Mutating a nanobody against a sigma factor region 4 domain protein

The target was an RNA polymerase sigma factor 70 region 4 type 2 domain-containing protein from Chromobacteriaceae: MKLEQFNHVADLIGLKKQSREAVWLMEIDGMTGYAAAKQLDISESTVSRAHARFRRAIKELNAMASHLPLETR

The starting binder was a nanobody of 121 residues: EVQLVESGGGVVQPGGSLRLSCAASGFAISESLMYWYRQAAGIERELIARIGPFGVIYYVDSVKGRFTISRDNSENTMYLQMNSLRAEDTGLYYCAKLKRGPNKDEPDLIWGQGTLVTVSS

Structure prediction before any mutation:
């Protein structure tokens, strides 16, 4: 996932700076939620909730994308 | 290929200042968690500062208020401004990048070669 795509989803669900970095570390750099929480000095529960919200948004967008028209004549 | 090249190290008197640079290639620093570590003789490398892609910054307590991490995304370069230097700041300074990998509790890092900082009278 590219940074621009990540930011669009993160903006859509209102991720704040620290939660956004935590989710980025998990999704792009493969860090665990525990490690991301420690690195950013935020609670594991905050990271877990932010990550779950992000993953839910991705699922919903992917489901919508498979049914959206690309172009109509 | 990912490369990190540190520069700006040197010999300085106590109380002096240095600015270290970490020039990156092969990736965008704007998209990575970036680190400064230092290593004194006989000691393991120590994390001293970290900056994330969305601007979240960490400093180890021993450098807070004296060191400032920053980056210039257009030059793809990270900096460490070191003020009020002390003898205990002497060591080899490395920049590092978080390496992409599987889910881990410990980050894997890609390292530069290091730049030597000597604080002596």
């Amino acid at each position: 996932m590219k940074l621009e795509q990540f930011n669009h989803v993160a903006d859509l669900i209102g991720l704040k700076k620290q939660s956004r970095e935590a989710v980025w570390l998990m999704e792009i750099d493969g860090m665990t939620g525990y490690a991301a929480a420690k690195q950013l000095d935020i609670s594991e529960s905050t990271v877990s909730r932010a990550h779950a919200r992000f993953r839910r948004a991705i699922k919903e967008l992917n489901a919508m994308a498979s049914h959206l028209p690309l172009e109509t004549r | 290929e990912v490369q990190l090249v540190e520069s700006g190290g040197g010999v300085v008197q106590p109380g002096g200042s240095l600015r270290l640079s970490c020039a990156a290639s092969g990736f965008a620093i704007s998209e990575s968690l970036m680190y400064w570590y230092r290593q004194a003789a006989g000691i393991e490398r120590e994390l001293i500062a970290r900056i994330g892609p969305f601007g979240v910054i960490y400093y180890v307590d021993s450098v807070k208020g004296r060191f400032t991490i920053s980056r210039d995304n257009s030059e793809n370069t990270m900096y460490l401004q070191m003020n009020s230097l002390r003898a205990e700041d002497t060591g080899l300074y490395y920049c590092a990048k978080l390496k992409r990998g599987p889910n881990k509790d410990e980050p894997d890092l890609i390292w530069g070669q290091g730049t030597l900082v000597t604080v002596s009278s």

The site was mostly helical. The nanobody's second binding loop, CDR2, lay around target Glu21, between Leu3 and Phe6 on one helix and Lys17 to Trp24 on another, and also reached Gln39. CDR1 touched target Leu3, Trp24 and Leu25, while CDR3 ran along Asp29 and the loop from Gly30 to Thr32. Residues are numbered sequentially along each chain, without an antibody numbering scheme.

All structures and effects described here were computed from models of the interface, and none was measured. Each round compared one mutation with the parent, the best design up to that point.

1. The first round changed aspartate 105 to methionine in CDR3, where the aspartate had hydrogen-bonded to target Thr32. The mutation was predicted to be neutral, and the parent was kept. Methionine only grazed target Lys38, and backbone hydrogen bonds from binder Asn103 to target Gly30 and from binder Lys104 to Thr32 were also lost. These polar contacts seemed to contribute little on balance.

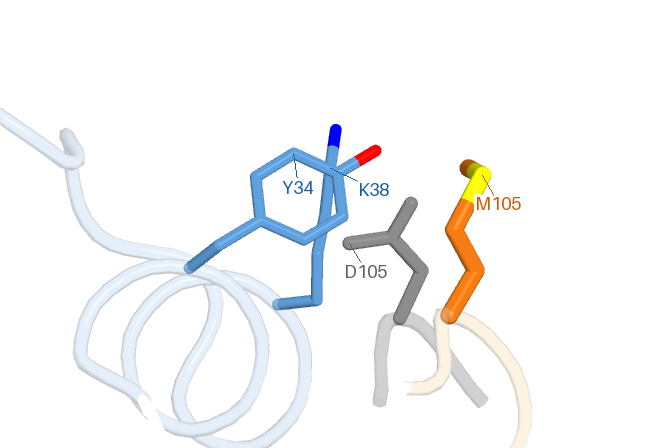
Aspartate 105 (gray) to methionine (orange), with target Tyr34 and Lys38 in blue and the old binder laid onto the new pose. The close-ups each come from a single predicted structure, whose polar contacts are dashed; only those that persist from model to model count as bonds in the text.

2. In CDR2, phenylalanine 54 to glutamate replaced a ring that rested against target Leu3, Phe6, Arg20, Glu21 and Trp24. This was computed to be unfavorable and was dropped. The variant could not be placed reliably on the target. A charged group was probably a poor substitute for a nonpolar ring among these residues.

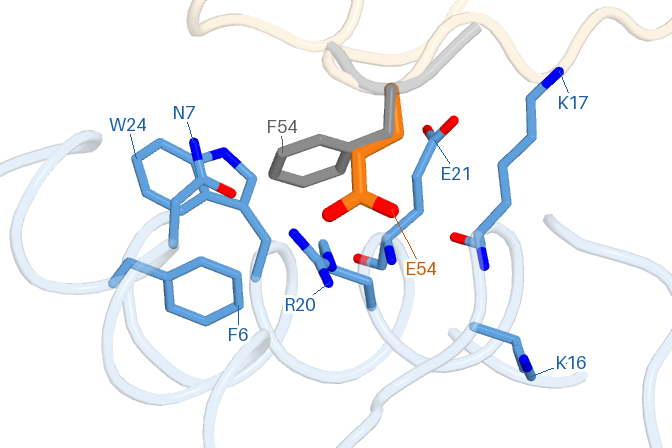
Phenylalanine 54 to glutamate, laid onto the parent's pose, with target Phe6, Arg20, Glu21 and Trp24.

3. Valine 56 to threonine altered a CDR2 side chain lying against target Lys17, Gln18 and Glu21. The variant was expected to bind about as well as the parent, so valine stayed. Threonine kept the same neighbors and added a hydrogen bond to Glu21. The two residues share a branched shape, which may have mattered more than the added bond.

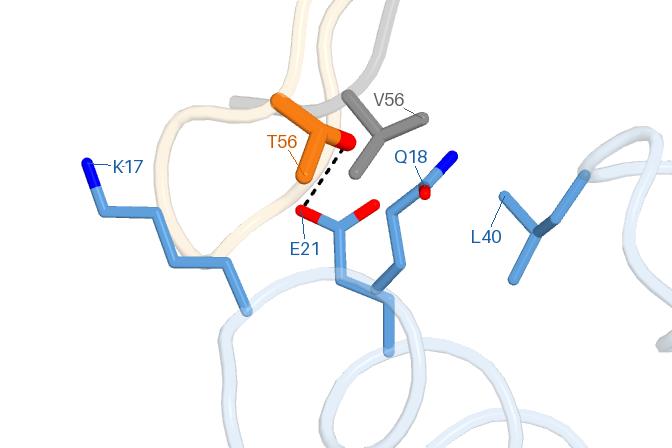
Valine 56 to threonine beside target Lys17, Gln18, Glu21 and Leu40.

4. Phenylalanine 54 to serine put a small polar residue where the ring had met target Leu3, Phe6, Arg20, Glu21 and Trp24. The mutation was expected to hurt and was not kept. No dependable binding arrangement emerged, plausibly because serine could not cover the surface that the ring had occupied.

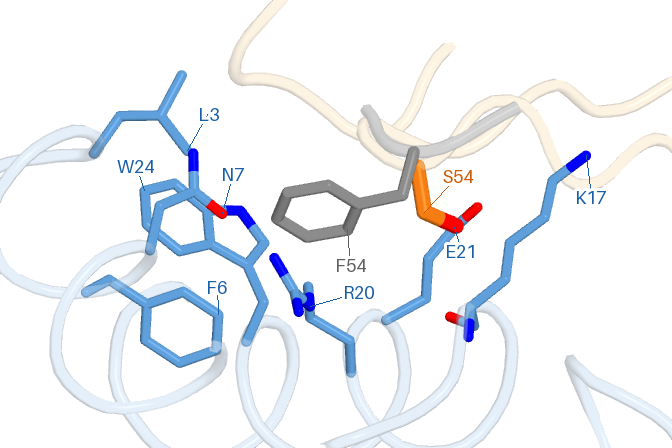
Phenylalanine 54 to serine, laid onto the parent's pose, with target Leu3, Phe6, Arg20, Glu21 and Trp24.

5. In CDR1, tyrosine 35 to asparagine shortened a side chain that only brushed target Gln39. The predicted effect was neutral, leaving the parent in place. Asparagine made no consistent contact, and the same backbone bonds from binder Asn103 and Lys104 were lost as in round 1. In this parent, the tyrosine apparently had little contact to lose.

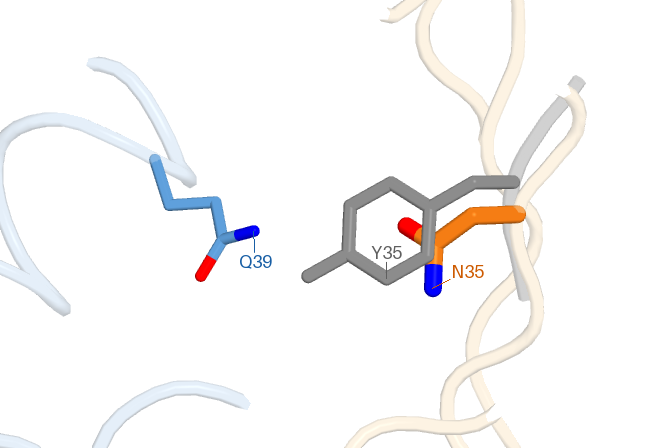
Tyrosine 35 to asparagine near target Gln39.

6. Glycine 52 to aspartate added a side chain at a CDR2 position in faint contact with target Glu21. It was predicted to be strongly deleterious, and glycine was retained. The modelled placement was too uncertain to give contacts. Crowding, repulsion from Glu21 or distortion of the loop could each have contributed.

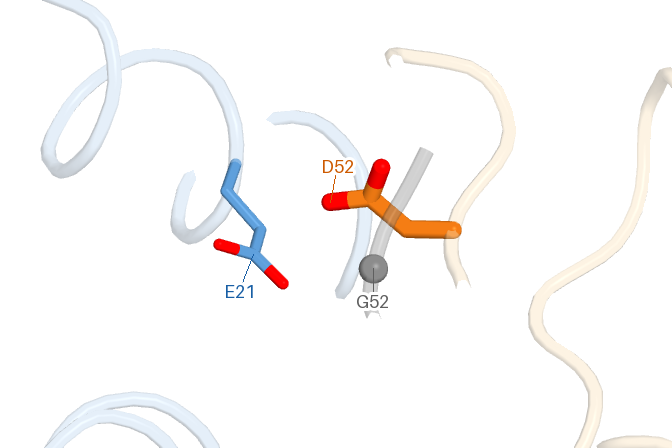
Glycine 52 to aspartate near target Glu21.

7. Proline 53 to valine changed the next CDR2 residue, which lightly touched target Glu21 and Trp24. This was computed to be highly favorable, and the variant became the parent. Val53 lay against Trp24 and hydrogen-bonded to Glu21 through its backbone. Proline lacks a backbone NH, so supplying one beside a carboxylate was a likely source of the gain. Elsewhere, binder Leu33 reached target Gln39 and binder Gly101 formed a backbone bond with target Asp29, while the bonds from binder Val56 to Glu21 and binder Asp105 to target Thr32 disappeared.

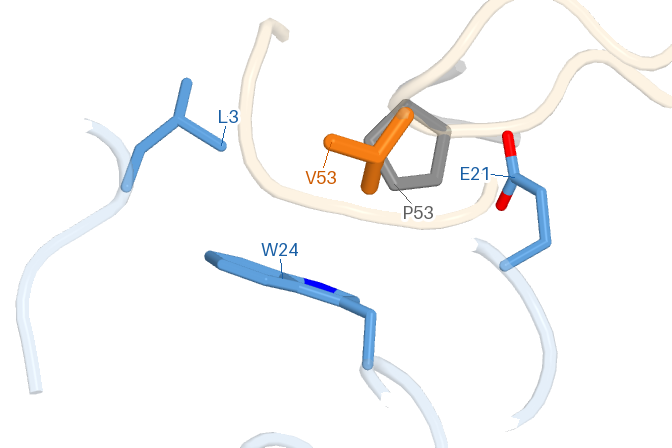
Proline 53 to valine with target Leu3, Glu21 and Trp24.

8. Valine 56 to glutamine lengthened the side chain that sat against target Lys17, Gln18 and Glu21. The result was expected to be a much weaker binder and was set aside. Glutamine retained only Lys17, and binder Arg50 stopped packing against target Gln39, although binder Val53, Asp105 and Pro107 gained contacts. Taken with the threonine result, this suggested that position 56 suited a short, branched residue.

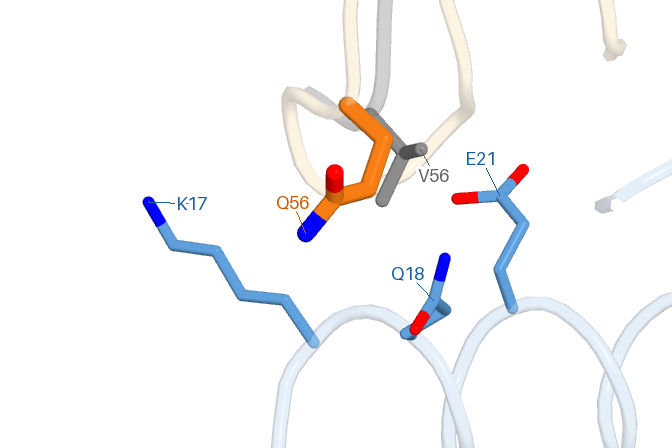
Valine 56 to glutamine with target Lys17, Gln18 and Glu21.

9. Phenylalanine 54 to tyrosine added a hydroxyl to the ring lying among target Leu3, Phe6, Arg20, Glu21 and Trp24. The mutation was computed to be very unfavorable, so phenylalanine stayed. Tyrosine hydrogen-bonded to target Asn7 but lost Leu3, and binder Glu31 lost its backbone bond to Trp24. Making room for the hydroxyl probably disturbed the fit by more than the new bond repaid.

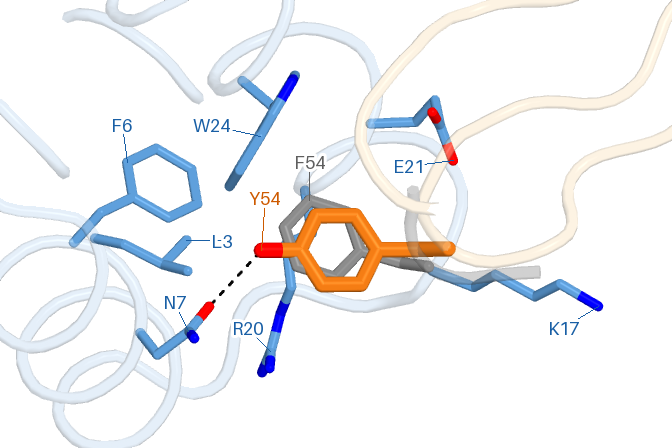
Phenylalanine 54 to tyrosine with target Leu3, Phe6, Asn7, Glu21 and Trp24.

10. Tyrosine 35 to leucine replaced a residue that, in the current parent, both leaned on target Gln39 and hydrogen-bonded to it. Predicted to be deleterious, the mutation was discarded. Leucine scarcely reached Gln39, and contacts gained by binder Asp105 and Pro107 did not compensate. The contrast with round 5 may reflect the change of parent, since the tyrosine now had a real interaction to lose.

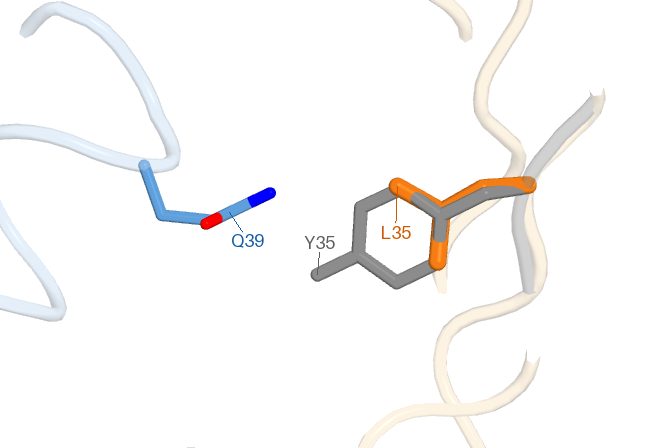
Tyrosine 35 to leucine beside target Gln39.

11. In CDR1, glutamate 31 to isoleucine changed a residue that touched target Leu3 and bonded to Trp24 through its backbone. It was expected neither to help nor to hurt, and glutamate remained. Isoleucine preserved both interactions and added packing against Trp24. The backbone bond, available to either residue, may have counted for more than the side chain.

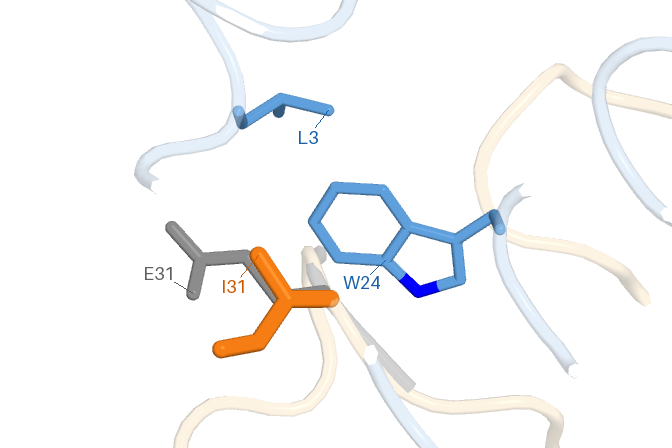
Glutamate 31 to isoleucine with target Leu3 and Trp24.

12. Leucine 33 to tryptophan enlarged a CDR1 residue in contact with target Leu25 and Gln39. The mutation was predicted to be beneficial and joined Val53 in the parent. Tryptophan kept those neighbors, extended to target Glu21 and Leu40, and hydrogen-bonded to Glu21. Its broad ring and NH donor likely suited this mix of nonpolar and acidic surface. Binder Val56 and Asp105 also recovered their hydrogen bonds, and binder Arg100 reached target Ile28.

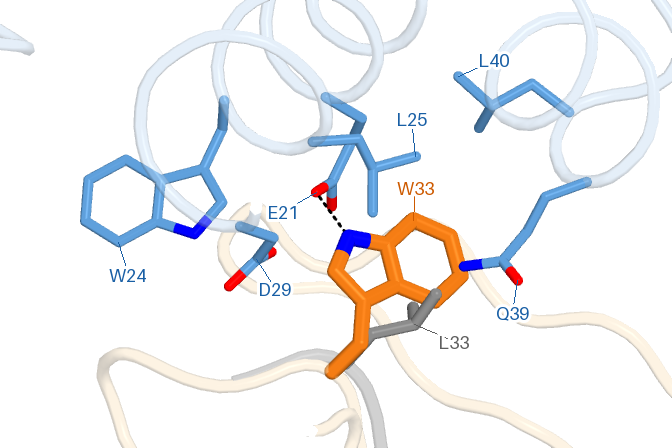
Leucine 33 to tryptophan with target Glu21, Leu25, Gln39 and Leu40.

13. Tryptophan 33 to tyrosine swapped the ring spanning target Glu21, Leu25, Gln39 and Leu40 for another aromatic. A weaker binder was expected, and tryptophan was kept. Tyrosine still met Glu21 and Leu25 but lost the hydrogen bond and the packing with Gln39 and Leu40, while binder Arg100 left target Ile28. Aromatic character alone appeared insufficient without tryptophan's reach and donor position.

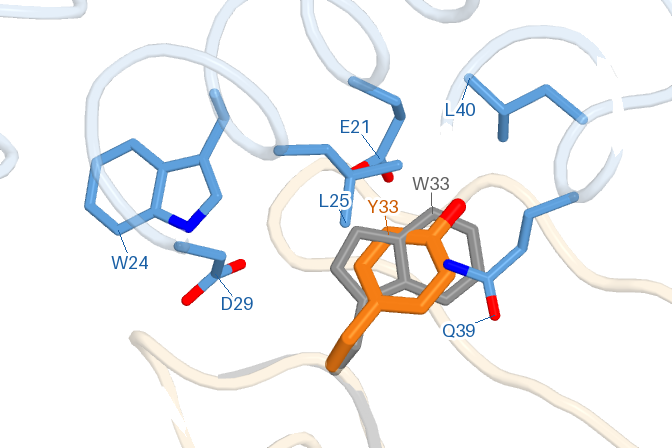
Tryptophan 33 to tyrosine with target Glu21, Leu25, Gln39 and Leu40.

14. In CDR3, arginine 100 to proline replaced a residue that lay against target Ile28 and formed a salt bridge with Asp29. The computed effect was neutral, so the parent stood. Proline kept only packing with Asp29. Binder Asp105 switched its hydrogen bond from target Thr32 to Tyr34, and binder Pro107 lost target Met31. The salt bridge may have been worth little, as often happens where water competes for the charges.

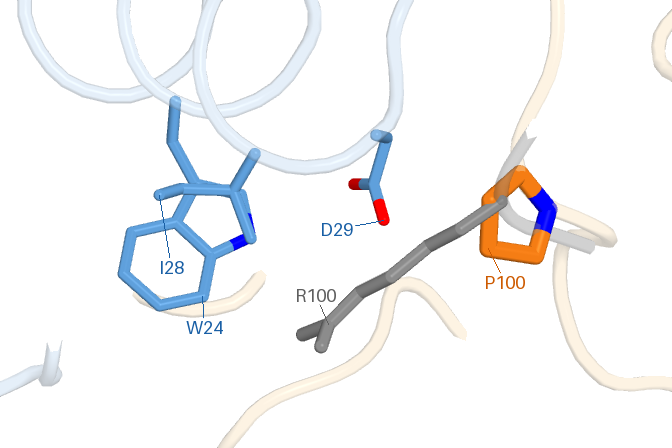
Arginine 100 to proline with target Trp24, Ile28 and Asp29.

15. Phenylalanine 54 to aspartate placed a short acid where the ring had contacted target Leu3, Phe6, Arg20, Glu21 and Trp24. This was expected to hurt severely and was not carried forward. The model gave no trustworthy placement. As with glutamate, the likely causes were lost nonpolar packing and a negative charge close to Glu21.

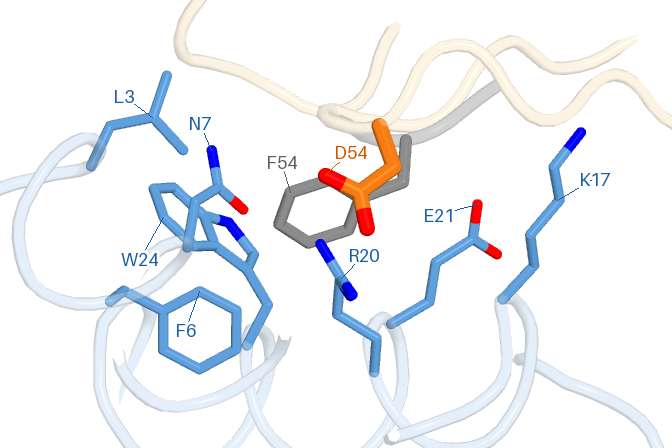
Phenylalanine 54 to aspartate with target Leu3, Phe6, Arg20, Glu21 and Trp24.

16. Glycine 55 to valine added bulk at a CDR2 position whose backbone hydrogen-bonded to target Glu21. The mutation was predicted to be neutral, and glycine stayed. Valine maintained the bond and made no new contact, suggesting that this position worked through its main chain.

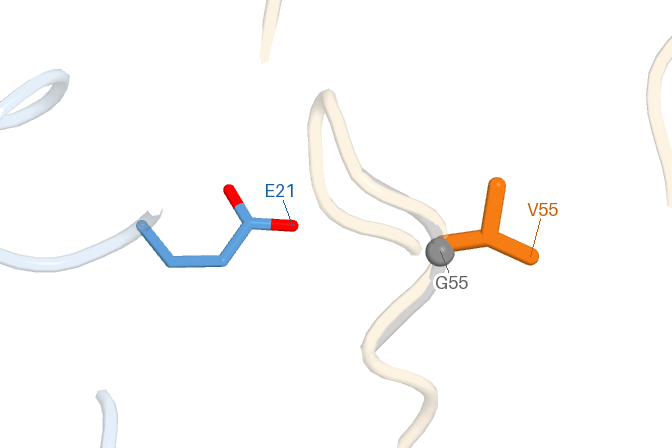
Glycine 55 to valine beside target Glu21.

17. Lysine 104 to serine shortened a CDR3 residue whose backbone hydrogen-bonded to target Thr32. Predicted binding was essentially unchanged, and lysine was retained. Serine's backbone still bonded to Thr32, though the link between the two main chains was lost. Neither that link nor the lysine's charge seemed important.

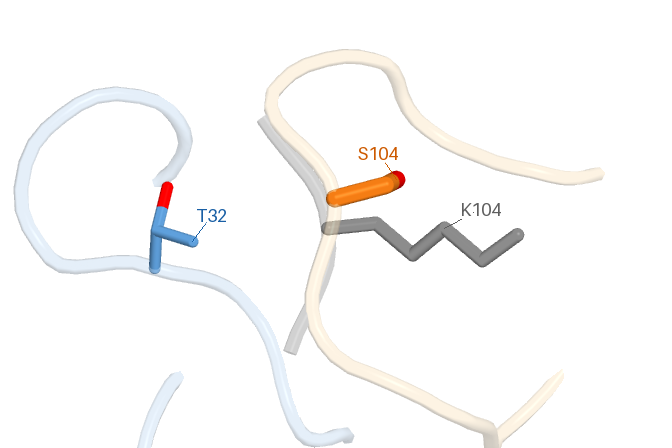
Lysine 104 to serine beside target Thr32.

The best design came from round 12 and carried proline 53 to valine and leucine 33 to tryptophan. It was expected to be a much stronger binder than the start, and its interface was modelled with confidence.

Its sequence was: EVQLVESGGGVVQPGGSLRLSCAASGFAISESWMYWYRQAAGIERELIARIGVFGVIYYVDSVKGRFTISRDNSENTMYLQMNSLRAEDTGLYYCAKLKRGPNKDEPDLIWGQGTLVTVSS

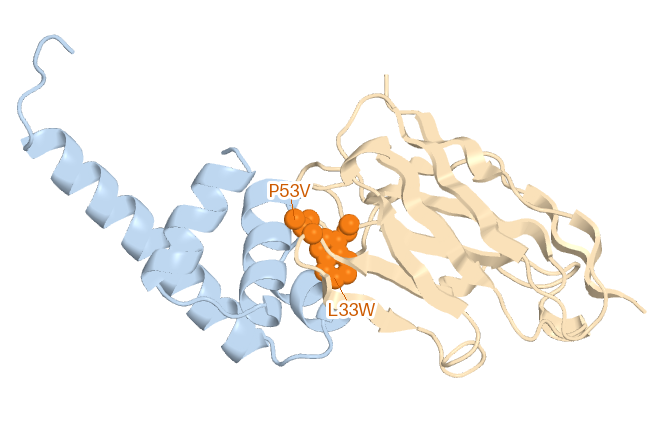
The whole final complex, with the target in pale blue, the binder in pale orange, and binder Trp33 and Val53 as orange spheres.

For this target, the predictions favored a binder built around Glu21 and the nonpolar surface beside it. Binder residues 53 to 56 bonded to that glutamate through their backbone, and Trp33 added a hydrogen bond while covering target Leu25, Gln39 and Leu40. The preferred side chains were valine at 53, with its free backbone NH, phenylalanine at 54, a short branched residue at 56 and tryptophan at 33. Tyrosine was favored at 35 once it engaged target Gln39.

The predictions argued against proline at 53, acids at 52 or 54, serine or even tyrosine at 54, glutamine at 56 and the smaller leucine or tyrosine at 33. Binder positions 31, 55, 100, 104 and 105 each tolerated the one substitution tried, without gain. An added hydrogen bond was not enough by itself: the predicted gains came where new bonds to Glu21 were accompanied by broader packing.